# A nanobody against an archaeal SWIM-type domain

A phenylalanine sits on a loop of the target, where the starting nanobody's CDR1 and CDR3 both reach it. Around it lie nonpolar helix surfaces and the edge of a strand. The target is a SWIM-type domain-containing protein from a Thermoprotei archaeon, possibly just one domain of it.

Target sequence: MSGEYLKILSKAERLIEEGRVVRISSLMFYVIGDHGKYFVYVEDRGVKCNCPGFRKRGFCSHAIAILLLILRKEYRDILEEGLRKRLQEQLNVIKQGIYPR

Starting nanobody: QVQLQESGGGLVQAGGSLRLSCAASGRTDSILSMGWFRQAPGTEREFVAAIFVAVGTTYYADSVKGRFTISIDKAKNTVYLQMNSLKPEDTAVYYCAALVPNRGSLLPFYWGQGTQVTVSS

Folding the sequences together gives this model.
């Protein structure tokens, strides 16, 4: 039990630190996970994610990452850095001519 | 389902201390995190502090770091907020919150009814 929670919490912190969270709106976020890209929605009474882990257990590292991020005073700066990194990655793909499937 | 009951609010002089308590009942073995938010009149509810129950990791708003401490008594399913060096700006209704997975499409927050903290100059 606690080992699984620790892994999920640690992964959530890593997603934030690696700039993998992109804010789409005040209530909607895009997360670049290890195995896919997912959306996290903030609602009046909770949060949800469209990833398989969330459907299976009712929480996930992506949803926890959003909760942890919005608690920080510097979350706007962190989100802006993540956006810059994401845009730079897209530019690098275009310059290299690599077209992912 | 989880029910949350806050207590410990009141009137205190600036520089003083208060300790808030939040007792959880119901499906308490599935609580992922507990925490405190506050709301002053005419403002949005703001985060104060949280603790992840199983691992003990804590998070604080910058405005309360070094003055407030969140802790938990797992045996009583009760979270505490020790508030020291209180300022008039800390005046608000304080709400306990719990994050409880339920295998549905939503990871819900559960809220208490709030306890008033008033800090006078």
């Amino acid at each position: 039990m606690s080992g699984e929670y620790l892994k999920i919490l640690s992964k959530a912190e890593r997603l934030i630190e690696e700039g993998r969270v992109v804010r789409i709106s005040s209530l909607m976020f895009y997360v670049i996970g290890d195995h896919g890209k997912y959306f996290v929605y903030v609602e009046d009474r909770g949060v949800k994610c469209n990833c398989p882990g969330f459907r299976k257990r009712g929480f996930c590292s992506h949803a926890i990452a959003i909760l942890l991020l919005i608690l920080r005073k510097e979350y706007r700066d962190i989100l802006e850095e993540g956006l810059r990194k994401r845009l730079q990655e897209q530019l690098n793909v275009i310059k290299q001519g690599i077209y992912p499937r | 389902q989880v029910q949350l009951q806050e207590s410990g609010g009141g009137l205190v002089q600036a520089g003083g201390s208060l300790r808030l308590s939040c007792a959880a009942s119901g499906r308490t073995d599935s609580i992922l995190s507990m925490g405190w938010f506050r709301q002053a009149p005419g403002t949005e509810r703001e985060f104060v502090a949280a603790i992840f129950v199983a691992v003990g990791t804590t998070y604080y708003a910058d405005s309360v770091k070094g003055r407030f401490t969140i802790s938990i008594d797992k045996a009583k399913n009760t979270v505490y907020l020790q508030m020291n060096s209180l300022k008039p700006e800390d005046t608000a209704v304080y709400y306990c919150a719990a994050l409880v997975p339920n295998r549905g499409s939503l990871l819900p927050f559960y809220w208490g009814q709030g306890t008033q903290v008033t800090v006078s100059s």

Every structure and outcome here is a computational prediction, and none has been measured. Residues are numbered sequentially along each chain, without an antibody numbering scheme. Each design makes one mutation in the current lead, which at first is the starting nanobody.

## The helical face

In CDR2, the binder's Tyr59 hydrogen-bonds to target Glu13 and rests against target Leu68. What does p.Tyr59Asp do?

Result: The mutation is computed to be strongly unfavorable, and no reliable binding pose emerges. Aspartate probably cannot replace the ring's packing, and it brings a negative charge toward a glutamate that previously had a hydrogen-bond donor.

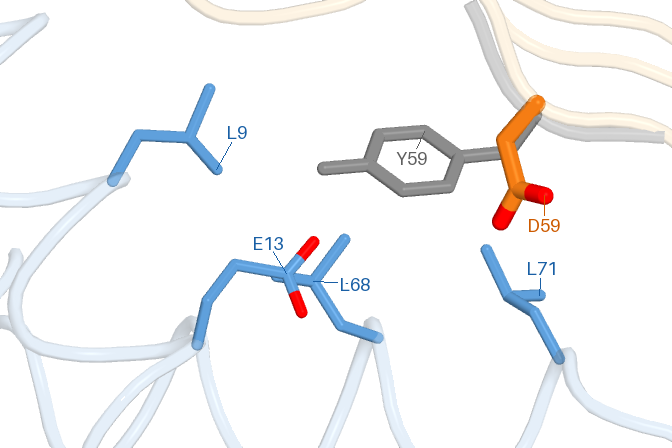
The p.Tyr59Asp variant is overlaid on the earlier pose near target Leu9, Glu13, Leu68 and Leu71, with the old side chain gray, the new one orange and target residues blue, as in all close-ups. These views use one predicted model apiece and draw its polar contacts as dashes; the text counts only contacts that most of the models share.

The binder's Leu32, in CDR1, lies against target Tyr5 and the loop phenylalanine, Phe59. How does p.Leu32Thr fare?

Result: By the model, this design is far less likely to bind, and its placement is uncertain. Threonine is shorter and partly polar, so it likely fills the space by these aromatic rings poorly.

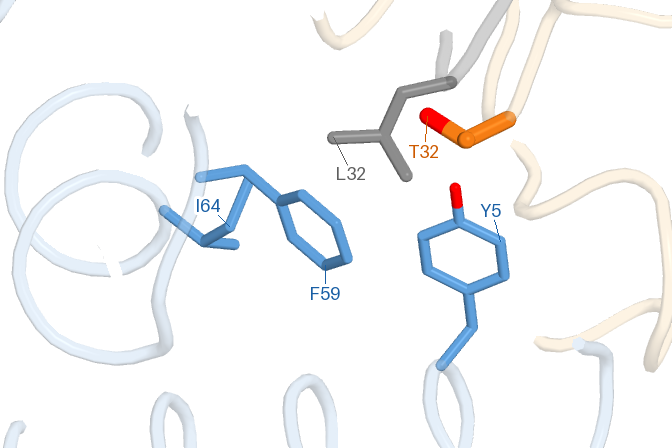
The p.Leu32Thr mutation is shown with target Tyr5, Phe59 and Ile64.

Thr57 of the binder's CDR2 contacts target Leu9. What follows from p.Thr57Val?

Result: The change is computed to be favorable and is carried forward in the current lead. Valine keeps the Leu9 contact, while binder Leu106 gains one with target Arg45. Replacing a hydroxyl with a methyl preserves the shape and probably suits the nonpolar leucine better.

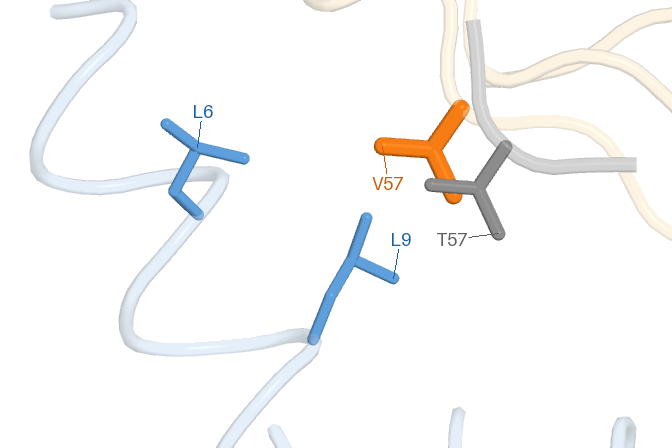
Target Leu6 and Leu9 appear beside p.Thr57Val.

In the current lead, CDR2's Val55 nestles against target Ser2, Tyr5 and Leu6. What is the effect of p.Val55Phe?

Result: The design is much less likely to bind, by the model, which cannot place it with confidence. A phenyl ring may be too bulky this close to the helix.

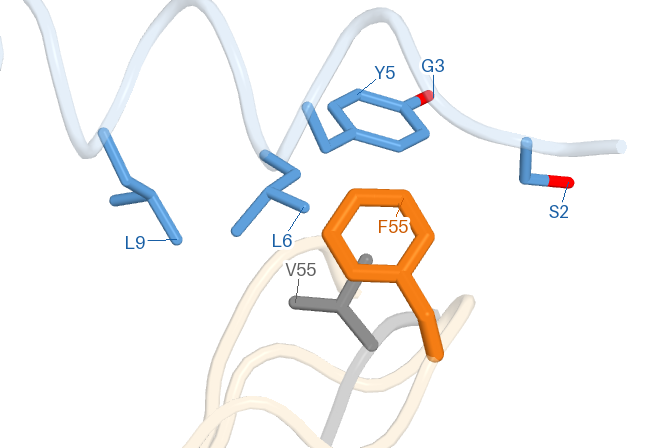
The p.Val55Phe mutation is drawn with target Ser2, Gly3, Tyr5, Leu6 and Leu9.

The binder's Phe52, also in CDR2, touches target Leu9 and Ile64, which belong to different helices. How does p.Phe52Trp compare?

Result: It is computed to be highly unfavorable. Tryptophan still touches both residues, though binder Leu106 loses target Arg45. The contacts do not explain so large a drop, but the wider ring may fit awkwardly between the helices.

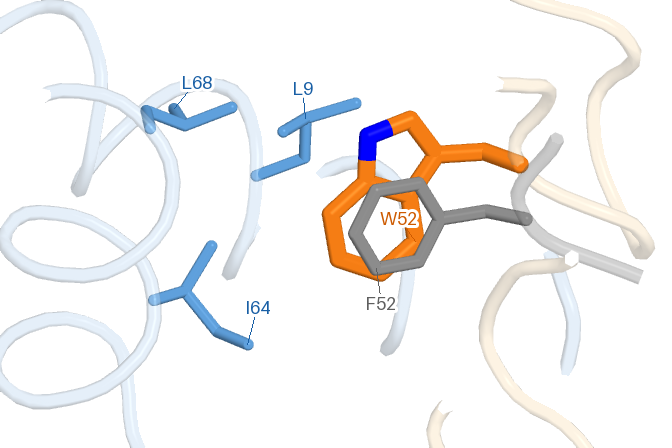
Target Leu9, Ile64 and Leu68 surround p.Phe52Trp.

What happens when the same ring against target Leu9 and Ile64 is replaced through p.Phe52Val?

Result: Binding becomes far less likely, by the model, and no dependable pose is found. Valine probably leaves a gap. Together with the tryptophan design, this suggests a space matched to phenylalanine's size and shape.

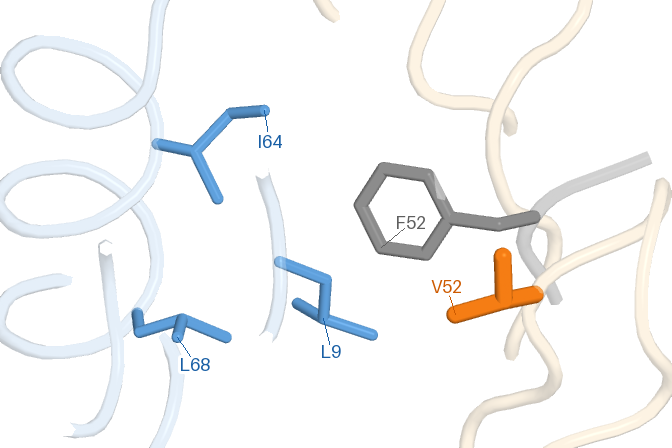
The p.Phe52Val mutation is shown among target Leu9, Ile64 and Leu68.

## The strand edge and the first helix

In CDR3, the binder's Leu107 forms a backbone-to-backbone hydrogen bond with target Val47, and it packs against Val47, Phe54 and Phe59. What does p.Leu107Ile bring?

Result: The swap is computed to be strongly unfavorable. Isoleucine keeps all these interactions, but others rearrange. Binder Phe52, Leu99 and Leu106 lose target Ile64, Leu67 and Arg45, respectively, while binder Tyr59 gains target Arg72 and Leu106 gains Lys48. Branching nearer the backbone may alter how the nanobody sits, loosening nonpolar packing elsewhere.

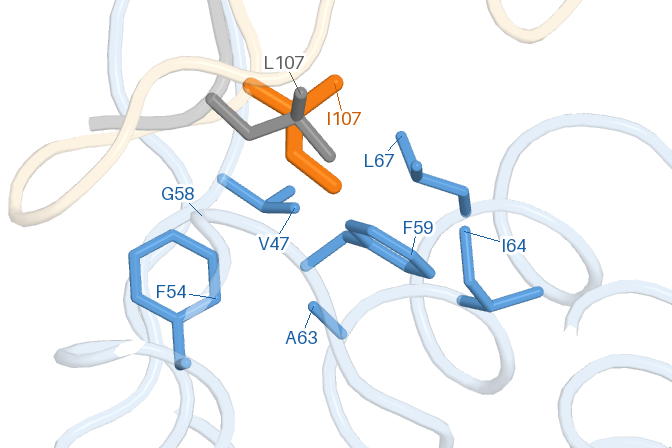
The p.Leu107Ile mutation is drawn with target residues including Val47, Phe54, Phe59 and Leu67.

The binder's Val57 leans on target Leu9 in the first helix. How does p.Val57Pro turn out?

Result: This design is far less likely to bind, by the model. Proline still touches Leu9, so the contacts offer no explanation. Its restricted backbone and missing amide hydrogen may strain CDR2.

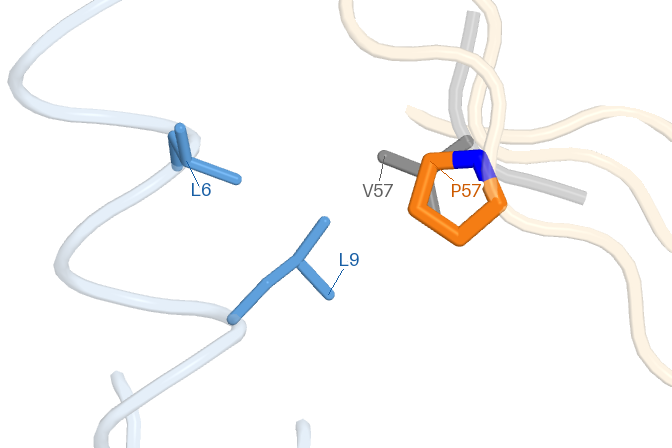
The p.Val57Pro mutation appears with target Leu6 and Leu9.

Leu106 of the binder's CDR3 lies across target Glu43, Arg45, Gly46 and Val47. What comes of p.Leu106Gln?

Result: The mutation is computed to be very unfavorable, leaving no trustworthy pose. Despite the charged residues nearby, leucine probably packs on backbone and the carbon portions of side chains, a role that suits a polar amide less well.

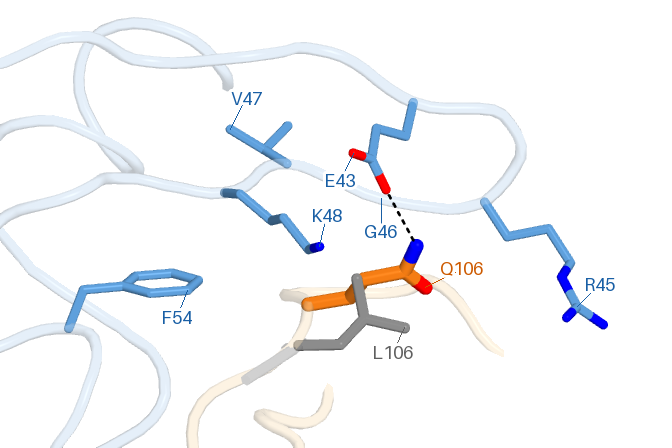
Target Glu43, Arg45, Gly46, Val47, Lys48 and Phe54 are drawn around p.Leu106Gln.

The binder's Val55 meets target Ser2, Tyr5 and Leu6. What does p.Val55Glu change?

Result: By the model, the design is much less likely to bind, and its position on the target is unresolved. A carboxylate would probably shed water here without finding a positive partner.

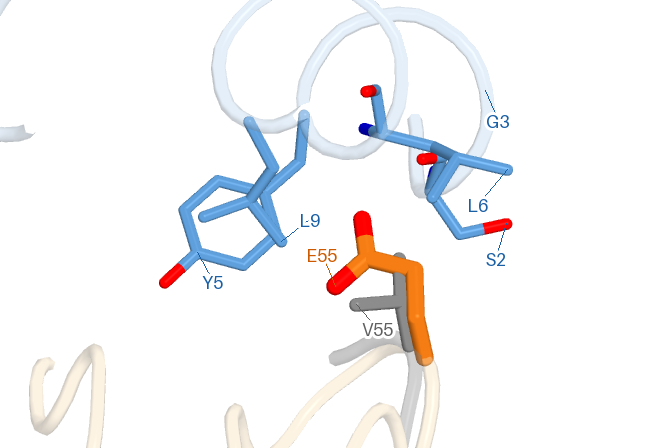
The p.Val55Glu mutation is shown with target Ser2, Gly3, Tyr5, Leu6 and Leu9.

How does p.Val55Ile fare against those same target residues, Ser2, Tyr5 and Leu6?

Result: It is computed to be unfavorable, though less so than phenylalanine or glutamate. Isoleucine keeps Ser2 and Leu6 but loses Tyr5. Elsewhere, binder Tyr59 touches target Leu9 and binder Asp62 touches target Glu74, a like charge. All the replacements tried are larger than valine, which suggests that room is tight.

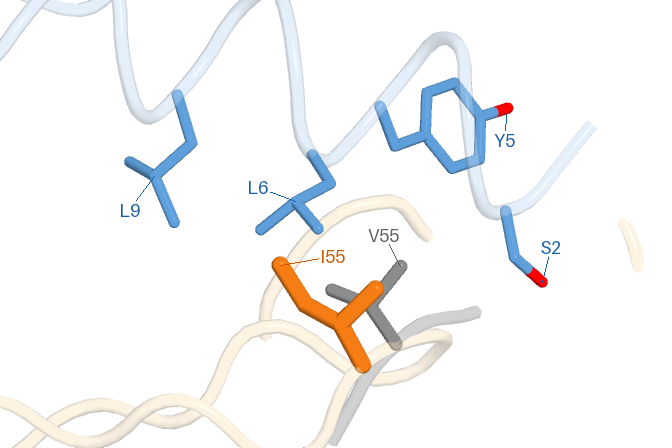
Target Ser2, Tyr5, Leu6 and Leu9 lie beside p.Val55Ile.

## CDR3 along the strand and loops

The binder's Pro108 only grazes target Arg45 and Gly46. What is the effect of p.Pro108Tyr?

Result: The design is more likely to bind, by the model, and becomes the current lead, with Val57 retained. Tyrosine packs against Arg45, plausibly because an aromatic ring pairs well with arginine's long side chain and flat, charged tip. Binder Leu106 gives up target Arg45, Gly46 and Val47 and picks up Lys48. Binder Tyr59 also reaches target Arg72, and binder Arg103 reaches target Lys56.

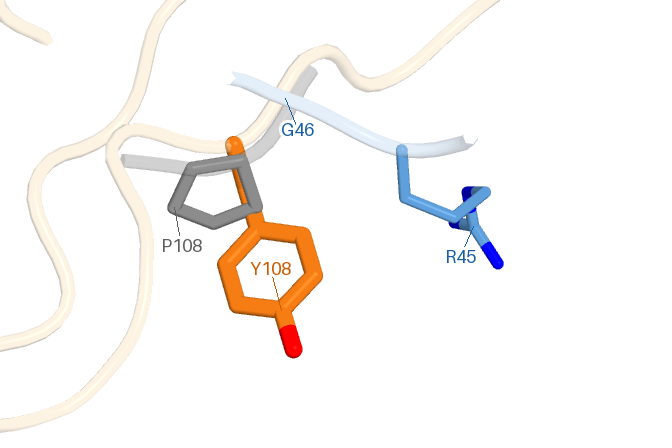
The p.Pro108Tyr mutation is shown with target Arg45 and Gly46.

Ser105 of the binder makes only marginal contact with target Lys48 and Phe54. What does p.Ser105Gly do?

Result: The mutation is computed to be favorable and joins Val57 and Tyr108 in the current lead. Glycine has just as little contact, but binder Asn102 now hydrogen-bonds to the backbone of target Arg57. The recent contacts with target Arg72 and Lys56 disappear. The benefit is probably indirect, with glycine's backbone freedom letting CDR3 settle differently.

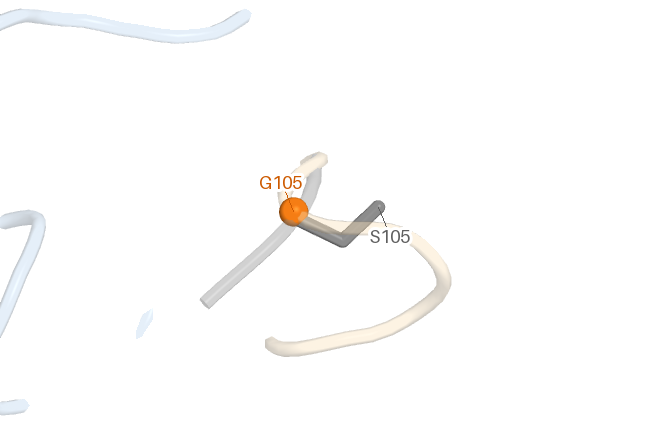
The p.Ser105Gly mutation is shown with no target residue near enough to draw.

The binder's Phe109 makes a backbone-to-backbone hydrogen bond with target Arg45 and packs against target Leu67. What follows from p.Phe109Ile?

Result: Binding is less likely, by the model. Isoleucine holds no stable contact, and the nanobody shifts. Binder Asn102 and Leu106 form backbone bonds with target Gly58 and Val47, and binder Arg103 meets target Arg55. However, Asn102 loses target Arg57, Leu106 loses Glu43, and binder Phe52 leaves target Ile64. The ring may be needed to reach Leu67 and steady this end of CDR3.

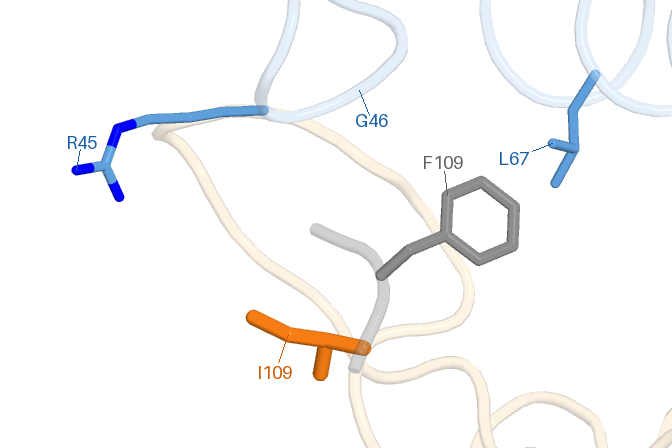
Target Arg45, Gly46 and Leu67 are drawn with p.Phe109Ile.

What does p.Phe109Trp do at this position, where the binder meets target Arg45 and Leu67?

Result: It is computed to be unfavorable. Tryptophan keeps both interactions, adds a hydrogen bond to the backbone of target Asp44, and also packs against target Arg45, Gly46 and Val47. These contacts do not account for the decline, and they show that touching more of the target need not improve a prediction.

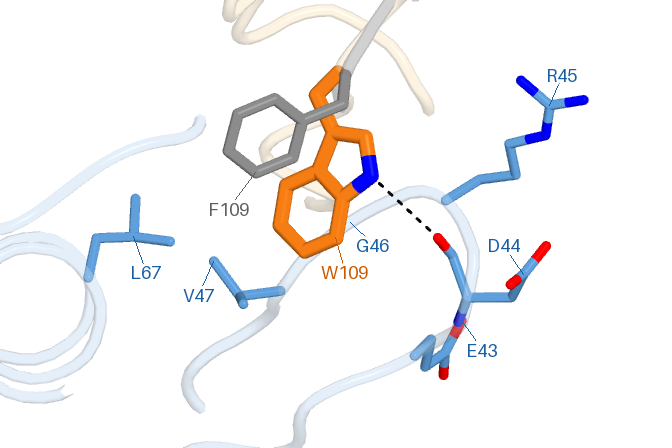
The p.Phe109Trp mutation appears with target Glu43 through Val47 and Leu67.

In the current lead, the binder's Asn102 hydrogen-bonds to the backbone of target Arg57. How does p.Asn102Leu compare?

Result: By the model, this design is less likely to bind. Leucine has no lasting target contact, and binder Pro101 and Leu106 lose target Phe59 and Lys48. Binder Phe47 and Asp62 now touch target Arg72 and Glu74, while binder Lys65 comes near the like-charged Arg72. Leucine's side chain cannot hydrogen-bond, so it probably leaves the loop less well tethered.

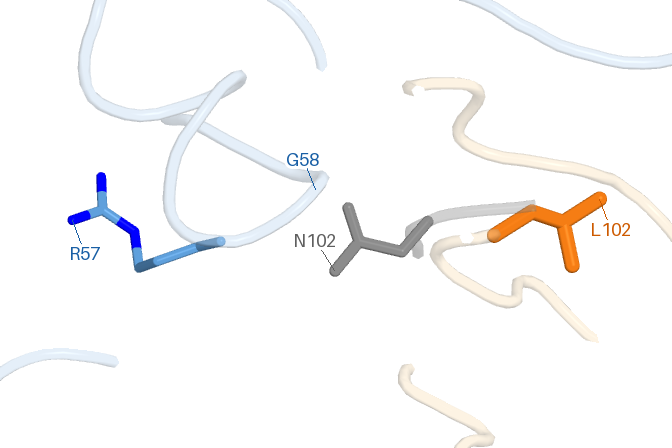
The p.Asn102Leu mutation is shown near target Arg57 and Gly58.

Binder Phe109 pairs with the backbone of target Arg45 and rests on target Leu67. What comes of p.Phe109Leu?

Result: The change is computed to be unfavorable. Like isoleucine, leucine makes no steady contact, the nanobody moves, and backbone bonds form to target Gly58 and Val47. Binder Arg103 touches Gly58, but binder Phe52, Pro101 and Asn102 lose target Ile64, Gly58 and Arg57, respectively. An aromatic ring seems to hold the pose, with phenylalanine preferred over tryptophan.

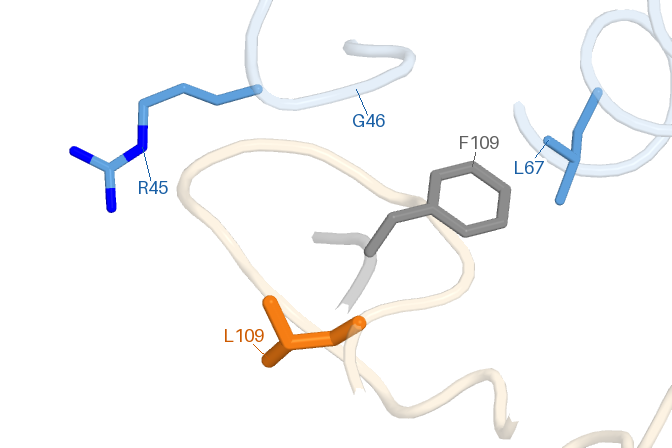
Target Arg45, Gly46 and Leu67 accompany p.Phe109Leu.

The binder's Pro101 sits against target Gly58 and Phe59. What is the effect of p.Pro101Tyr?

Result: The design is far less likely to bind, by the model, and yields no convincing pose. Glycine allows a close approach that tyrosine may obstruct, and proline's rigidity may also help shape CDR3.

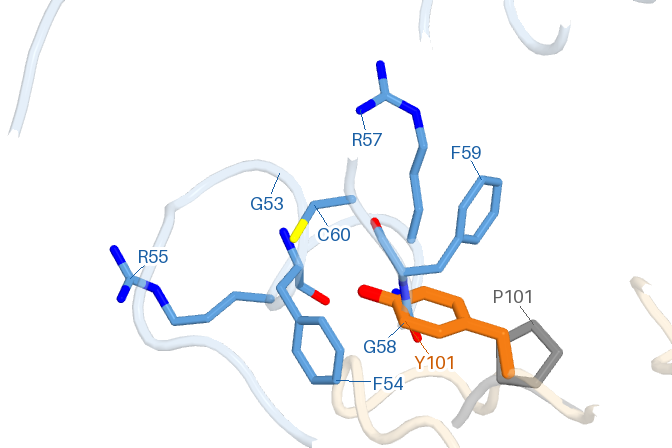
The p.Pro101Tyr variant is overlaid on the earlier pose, with target residues including Phe54, Arg57, Gly58 and Phe59.

## The whole interface

The best design carries p.Thr57Val, p.Ser105Gly and p.Pro108Tyr. By the model, it is far more likely to bind than the starting nanobody, and its interface is predicted with confidence.

Final nanobody: QVQLQESGGGLVQAGGSLRLSCAASGRTDSILSMGWFRQAPGTEREFVAAIFVAVGVTYYADSVKGRFTISIDKAKNTVYLQMNSLKPEDTAVYYCAALVPNRGGLLYFYWGQGTQVTVSS

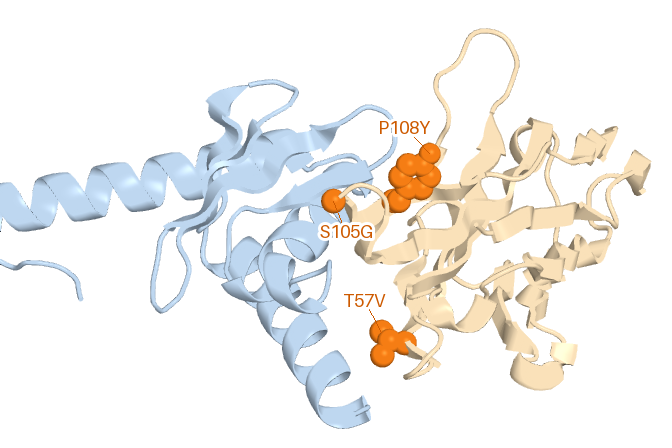
The final complex shows the target in pale blue and the binder in pale orange, with side chains that differ from the start as orange spheres.

On the target's helices, the predictions favor closely fitted, mostly nonpolar side chains. Binder Leu32 covers target Tyr5 and Phe59, Phe52 spans Leu9 and Ile64, and valines at binder positions 55 and 57 lie along the first helix. Binder Tyr59 supplies a ring for target Leu68 and a hydroxyl for Glu13. Binder Leu99 against target Leu67, and framework Phe37 and Phe47 against Leu71, extend this surface but remain untested.

In CDR3, the predictions favor Leu107 and Phe109, which combine nonpolar packing with backbone bonds to target Val47 and Arg45. They also favor leucine at binder position 106 beside target Glu43 and Lys48, tyrosine at 108 against Arg45, compact proline at 101, hydrogen-bonding asparagine at 102 and flexible glycine at 105.

They disfavor polar or acidic replacements at binder positions 32, 55, 59 and 106, extra bulk at 52, 55, 101 and 109, loss of the ring at 52 or 109, and proline at 57. Even isoleucine for leucine at 107 is computed to be costly, so shape appears to matter here as much as nonpolar character.